Tuning a nanobody against a YgiT-type zinc finger protein

The target was a YgiT-type zinc finger protein from a Micrarchaeota archaeon, possibly a single domain of it: MKMICTKCKQEAKKVVLDSYEHERGIKLKDVEAYECPKCHEFIFTEKQMEEIEKRTEAIKVHNFSFERKITVSGRSLVINIPEDITRHMKLVKGMRARLTPIDDKELLIEIK

The starting binder was this nanobody (VHH): QVQLVESGGGSVQAGGSLRLSCAASGYTDGISYVAWFRQAPGKGDERVAVIDIGTDKTNYADSVKGRFTISQDNAKNTVYLQMNSLKPEDTALYYCASFIRVGPLRIKLNWGQGTQVTVSS

Folding the sequences together gives this model.
Amino acid sequence: MKMICTKCKQEAKKVVLDSYEHERGIKLKDVEAYECPKCHEFIFTEKQMEEIEKRTEAIKVHNFSFERKITVSGRSLVINIPEDITRHMKLVKGMRARLTPIDDKELLIEIK
Amino acid sequence: QVQLVESGGGSVQAGGSLRLSCAASGYTDGISYVAWFRQAPGKGDERVAVIDIGTDKTNYADSVKGRFTISQDNAKNTVYLQMNSLKPEDTALYYCASFIRVGPLRIKLNWGQGTQVTVSS
């Protein structure tokens, strides 16, 4: 595929960026792009940008993970929902959830 | 290894000016070009300016052309971004990156931590 820099009217060359931050703080390794040799503009194909966005979102989901201890309240086992999750999902008192055990290690919680 | 440290950010009223610095240290001999990026709340990254270290040629995003100027001081291993006629829309975390060609088709990047610029109405 040939990519042309719209500003310089020159063919951009395929390059690999060893560490690219599409979103601040999230580094993607070995990102393919096209670089204009004159102005150094990076050009991403639609497929390349889709891959960058997919990889970025996967890291965000992984980094937005929390560990909490199962504790007791009276006679019931409880786990506190982290404040960051509560704020992100806009959870409030009185909302209902469906809890489905997936296996011995995973519990699916669906907010209605 | 290249280490980049940004400075010069702060708060300013619309119409004002700021000058950002990107100081490079460590093994700087191979830097081919340096760029300034910004990330505003709720928006993706934008490359606002780039300077080719060897040729001194510059390029700008349309959103800042005529208002921002990128320059270098080779004696100090420092790249500057002079920002004039600032608008509230220029509010963002500004950060620099250095680019080293380490193969015919491979570029090594080093990213700074950034400096906050806030422009109030």

Residues are numbered sequentially along each chain, not by an antibody scheme. All structures and binding effects described here were computed, and none was measured.

The binder's CDR3 lay along the target strand from K14 to Y20, making backbone hydrogen bonds, and also reached target D30, E35 and F42. CDR1, CDR2 and framework R47 met a patch around target E35, C39, H40 and E41, while other framework residues touched target K7, Y20, E21 and R24. Each trial made replacements in the running best binder and was compared with it.

Trial 1. K108F, in CDR3, ranked far lower than the starting design. Binder K108 had rested against target D18 and formed a salt bridge with it, which phenylalanine cannot do. That loss may have mattered, but the variant could not be placed reliably on the target, so the cause remained uncertain.

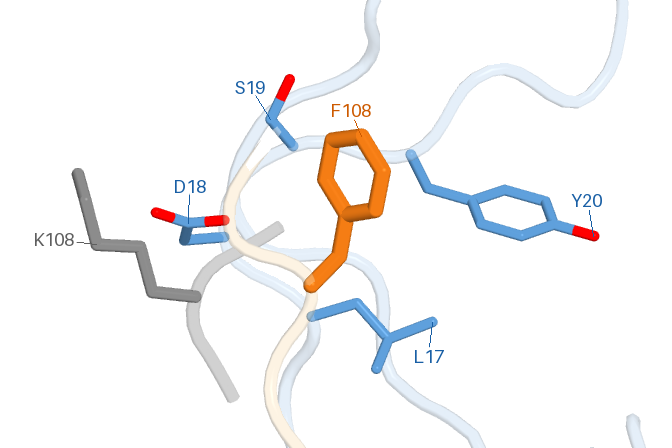
K108F is overlaid on the earlier design's pose, with the old side chain gray, the new one orange and target L17, D18, S19 and Y20 blue. In every panel, a dashed line is a polar contact in that particular model; only those that persist from model to model count as bonds in the text.

Trial 2. L109I, in CDR3, gave a predicted gain and became the running best. Leucine had touched target L17 and S19, with a backbone hydrogen bond to D18. Isoleucine lacked that bond but kept the packing and extended it to target Y20. Its branch nearer the backbone may have suited this strand surface.

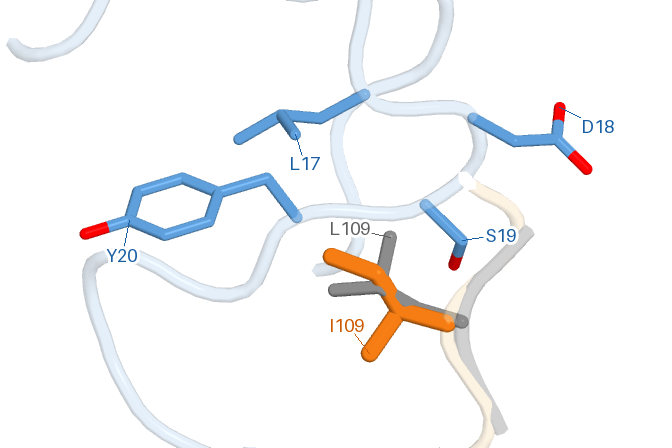
L109I is shown with target L17, D18, S19 and Y20.

Trial 3. Y33N+R106W, in CDR1 and CDR3, scored far below the running best. Binder Y33 had hydrogen-bonded to target E35 and lain against E35 and H40, while binder R106 had touched target V16 and paired with the acidic D30. The replacements removed a ring at one site and a positive charge at the other. No dependable complex emerged, and either could have been responsible.

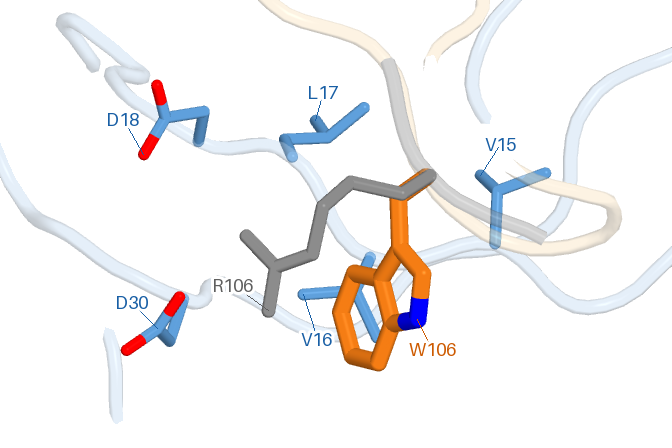
R106W is overlaid on the earlier pose beside target V15, V16, L17, D18 and D30.

Trial 4. With D52R+I109L, in CDR2 and CDR3, predicted binding was much weaker. Binder D52 had hydrogen-bonded to target H40, a role for which a long, positive arginine seemed poorly suited. The other replacement undid the isoleucine that had reached target Y20. The variant's position was too uncertain to reveal its contacts.

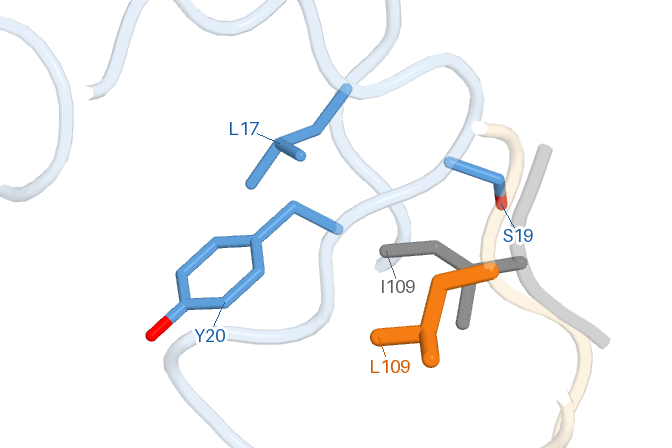
I109L is overlaid on the earlier pose beside target L17, S19 and Y20.

Trial 5. V50S+R106L, in CDR2 and CDR3, brought a large predicted loss. Binder V50 had leaned on target H40, and serine offered less nonpolar surface. Leucine at 106 could not reproduce arginine's salt bridge to target D30. Both were plausible costs, but there was no trustworthy bound structure in which to check them.

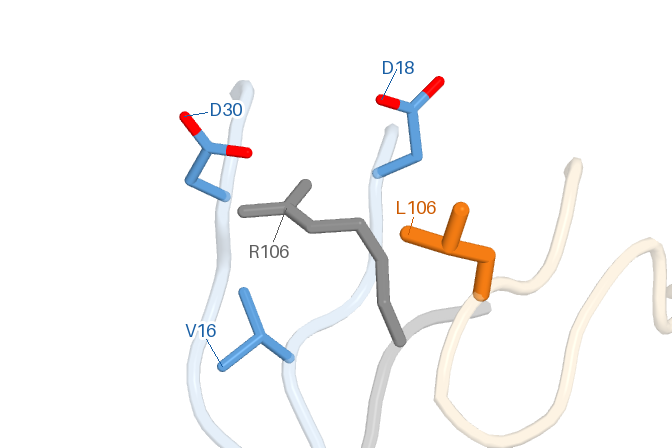
R106L is shown with target V16, D18 and D30.

Trial 6. N59F, in CDR2, ranked higher and was carried forward alongside L109I. Asparagine had touched only target C39, whereas phenylalanine covered K38 as well. A lysine has a long hydrocarbon stem beneath its charge, which probably made this loop a suitable surface for a ring.

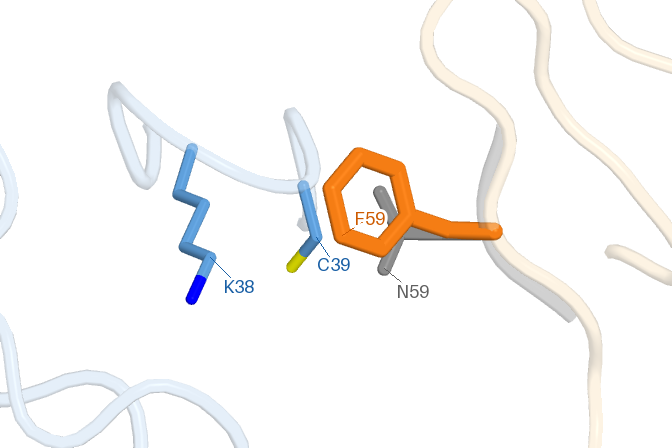
N59F is shown with target K38 and C39.

Trial 7. F59Q, at the same CDR2 position, was predicted to be harmful, so phenylalanine stayed. Glutamine held on to target C39 but lost K38. Both amide side chains tried here thus missed the lysine, supporting the inference that the ring's broader packing was useful.

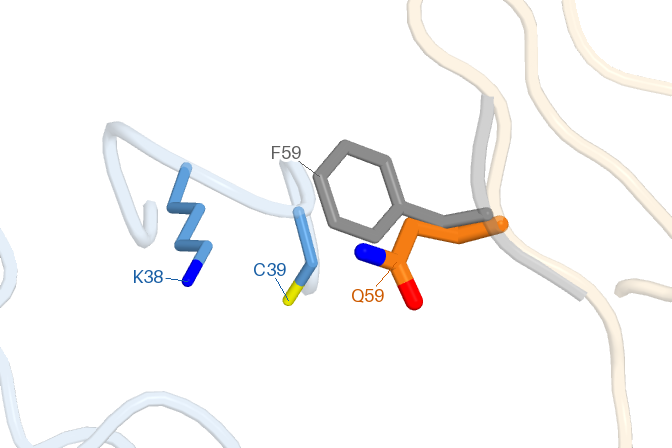
F59Q is shown with target K38 and C39.

Trial 8. Y33W+D52M, in CDR1 and CDR2, scored below the running best. Both new side chains lay against target H40, but the hydrogen bonds from binder Y33 to target E35 and from binder D52 to target H40 disappeared. Farther away, binder Y95 lost contact with target R24, and binder I109 with target Y20. Added bulk apparently did not make up for the polar bonds, though the two effects could not be separated.

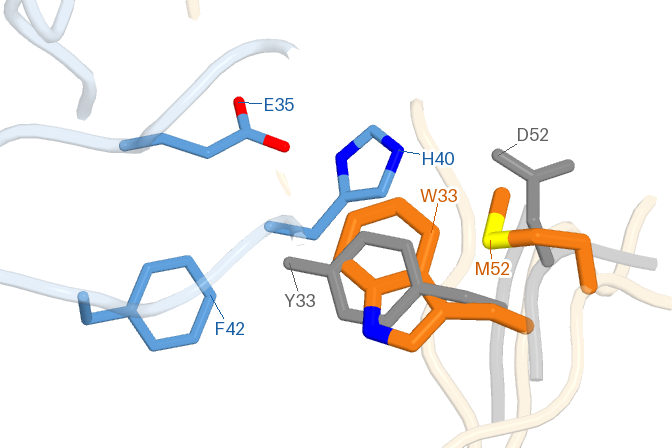
Y33W+D52M is shown with target E35, H40 and F42.

Trial 9. Y33N alone, in CDR1, made predicted binding far weaker. Asparagine still touched target H40 but neither bonded to nor packed against E35, and binder I109 again lost target Y20. The side chain was probably too short to stand in for tyrosine. This replacement could by itself have accounted for trial 3, leaving the effect of R106W unknown.

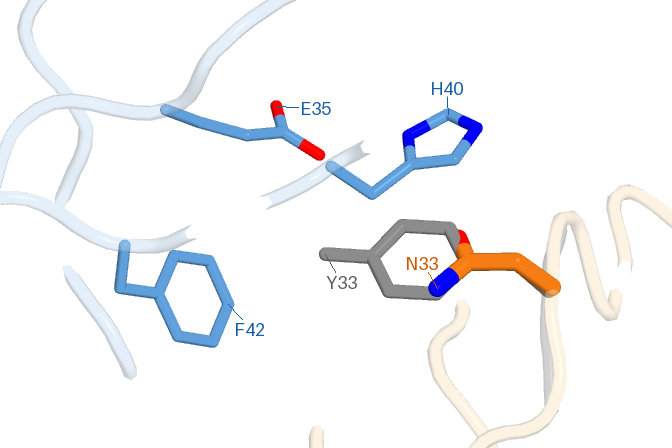
Y33N is shown with target E35, H40 and F42.

Trial 10. R101D+R106N, both in CDR3, ranked much lower. Binder R101 and R106 had formed salt bridges to target E35 and D30, respectively, and R106 had also touched target V16. The variant had no reliable modelled placement. Removing both positive charges and adding a negative one likely made the loop a poor match for these acids.

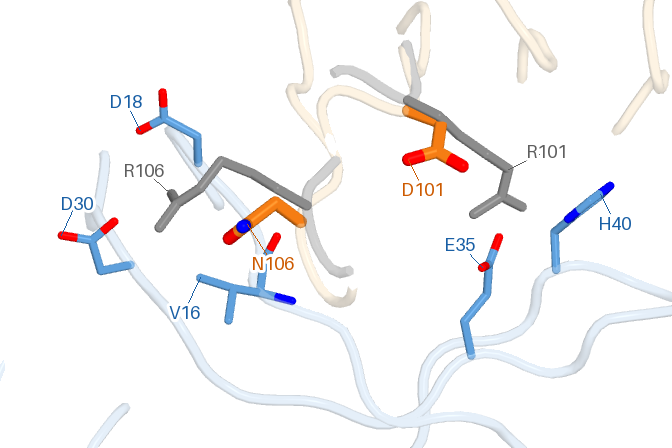
R101D+R106N is overlaid on the earlier pose beside target V16, D18, D30, E35 and H40.

Trial 11. V102I+L105D, both in CDR3, was predicted to be helpful, and the pair joined the running best. Position 102 made no lasting target contact before or after. Position 105 kept its backbone hydrogen bond with target V16, which did not involve the side chain. The contacts did not explain the gain, and neither replacement could be credited alone.

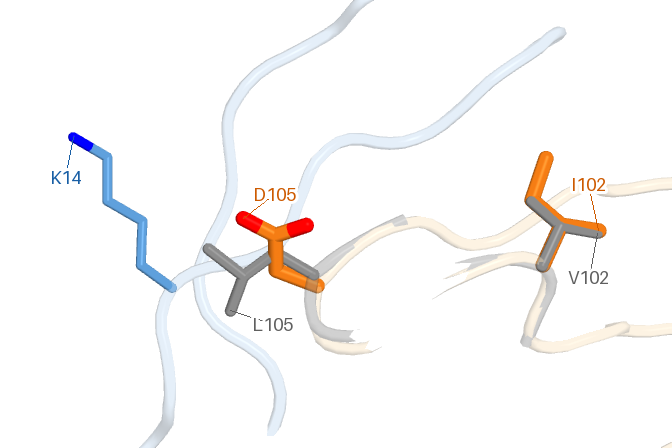
V102I+L105D is shown with target K14.

Trial 12. I109N, in CDR3, produced a large predicted loss. In the running best, isoleucine sat against target L17 and Y20 and paired its backbone with that of D18. Asparagine instead touched target S19 and bonded to its backbone. Binder W111 lost its own bond to that backbone, and binder R106 lost target V16. A polar side chain seemed to sacrifice hydrophobic packing and disturb its neighbours too.

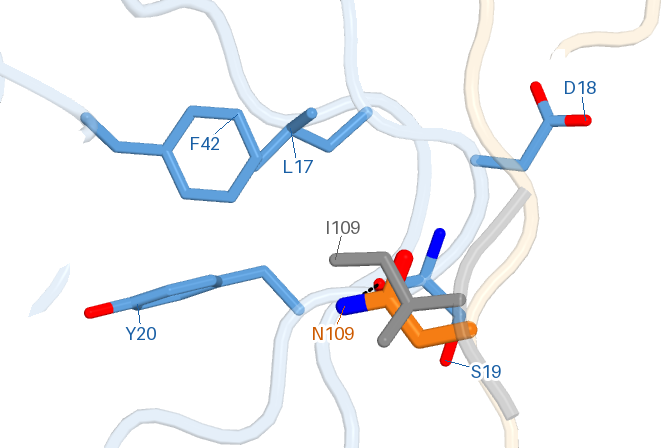
I109N is shown with target L17, D18, S19, Y20 and F42.

Trial 13. K108F, in CDR3, was tried again, scored above the running best and was kept. By now the lysine only grazed target D18, whereas phenylalanine settled against D18 and S19. Binder R106 gained a salt bridge to target D18, and binder I109 gained a backbone hydrogen bond to target S19 while losing contact with L17. The contrast with trial 1 suggested that context mattered: this time the lysine had no salt bridge to give up.

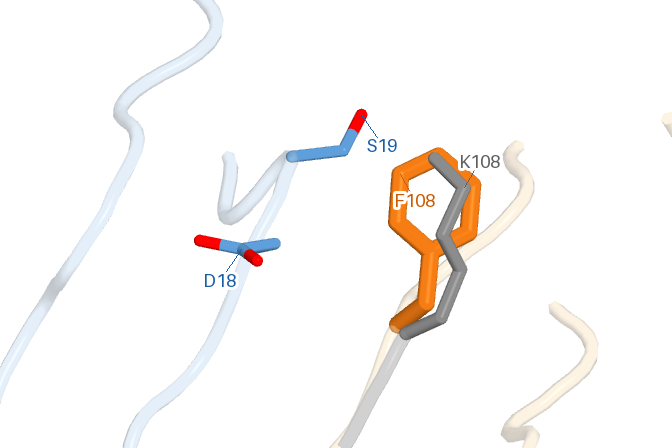
K108F is shown with target D18 and S19.

Trial 14. V34I, in CDR1, left predicted binding about unchanged and was not retained. Neither valine nor isoleucine made persistent contact with the target, consistent with a conservative replacement outside the contact surface.

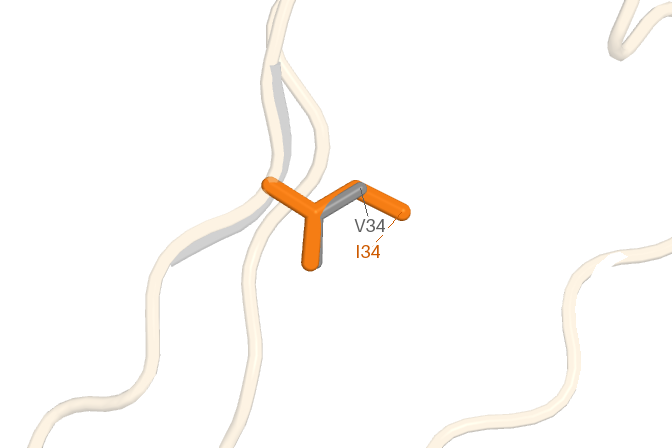
V34I is shown with no target residue near enough to draw.

Trial 15. F99L+R101S, both in CDR3, was predicted to be very harmful. Binder F99 had rested on target F42, and binder R101 had paired with target E35. Losing the aromatic contact, the salt bridge or both might have explained the result, but no well-defined complex was obtained.

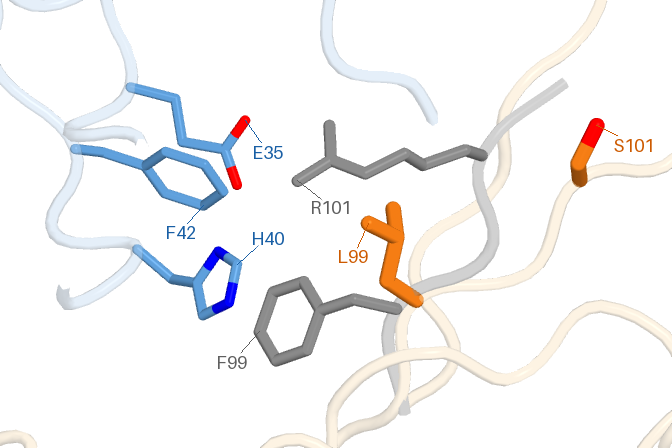
F99L+R101S is overlaid on the earlier pose beside target E35, H40 and F42.

Trial 16. F59N+F108K, restoring the starting residues at these CDR2 and CDR3 positions, ranked far lower. Asparagine lost target K38, and lysine lost target S19 while recovering its salt bridge to D18. Binder I109 regained packing against target L17 and S19 but lost its backbone hydrogen bonds to D18 and S19. The salt bridge apparently did not compensate, in keeping with the separate predicted gains from each phenylalanine.

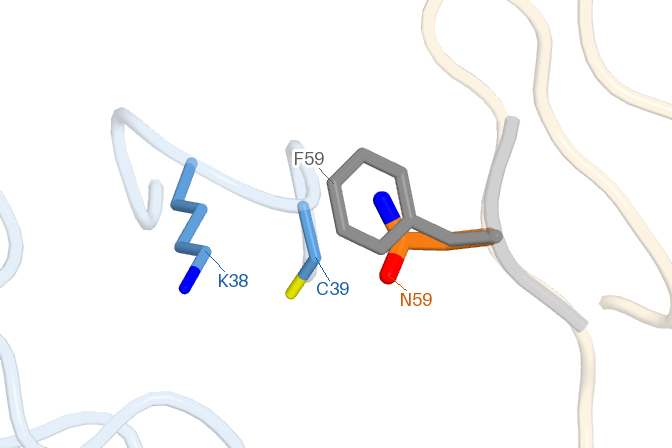
F59N is shown with target K38 and C39.

The overall best design came from trial 13 and carried N59F+V102I+L105D+K108F+L109I. It ranked far higher than the start, and its interface was predicted with confidence. Its sequence was: QVQLVESGGGSVQAGGSLRLSCAASGYTDGISYVAWFRQAPGKGDERVAVIDIGTDKTFYADSVKGRFTISQDNAKNTVYLQMNSLKPEDTALYYCASFIRIGPDRIFINWGQGTQVTVSS

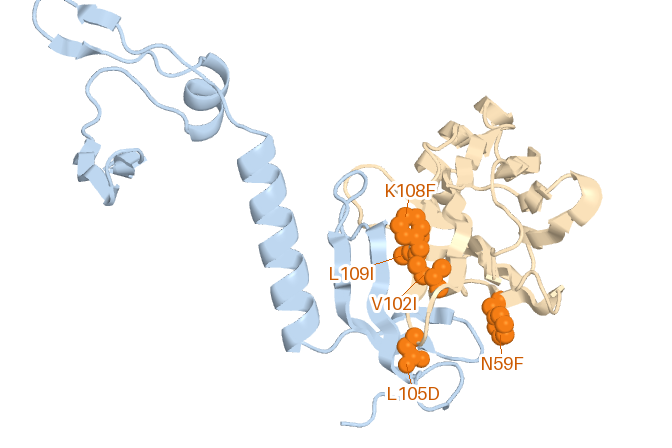
The final complex is shown with the target pale blue, the binder pale orange and the side chains that differ from the start as orange spheres.

Against this target, the predictions favored a CDR3 whose backbone paired with target V16 and D18 through binder positions 105, 107 and 109. At 109 they preferred isoleucine, packed against target Y20, to leucine and especially to asparagine. At 108 they preferred phenylalanine, but only in the later design, where lysine's salt bridge had already faded. Binder R47, I107 and W111 also carried the modelled interface, although they were never varied.

On the neighbouring patch, the predictions favored phenylalanine at binder 59, covering target K38 and C39, and tyrosine at binder 33, long enough to hydrogen-bond to target E35. They also supported keeping binder D52 beside target H40, the ring of binder F99 on target F42, and arginines at binder 101 and 106 facing target E35, D30 and D18, though this evidence came only from paired replacements. They disfavored amide side chains at 33, 59 and 109, and combinations that took positive charge away from the target's acids.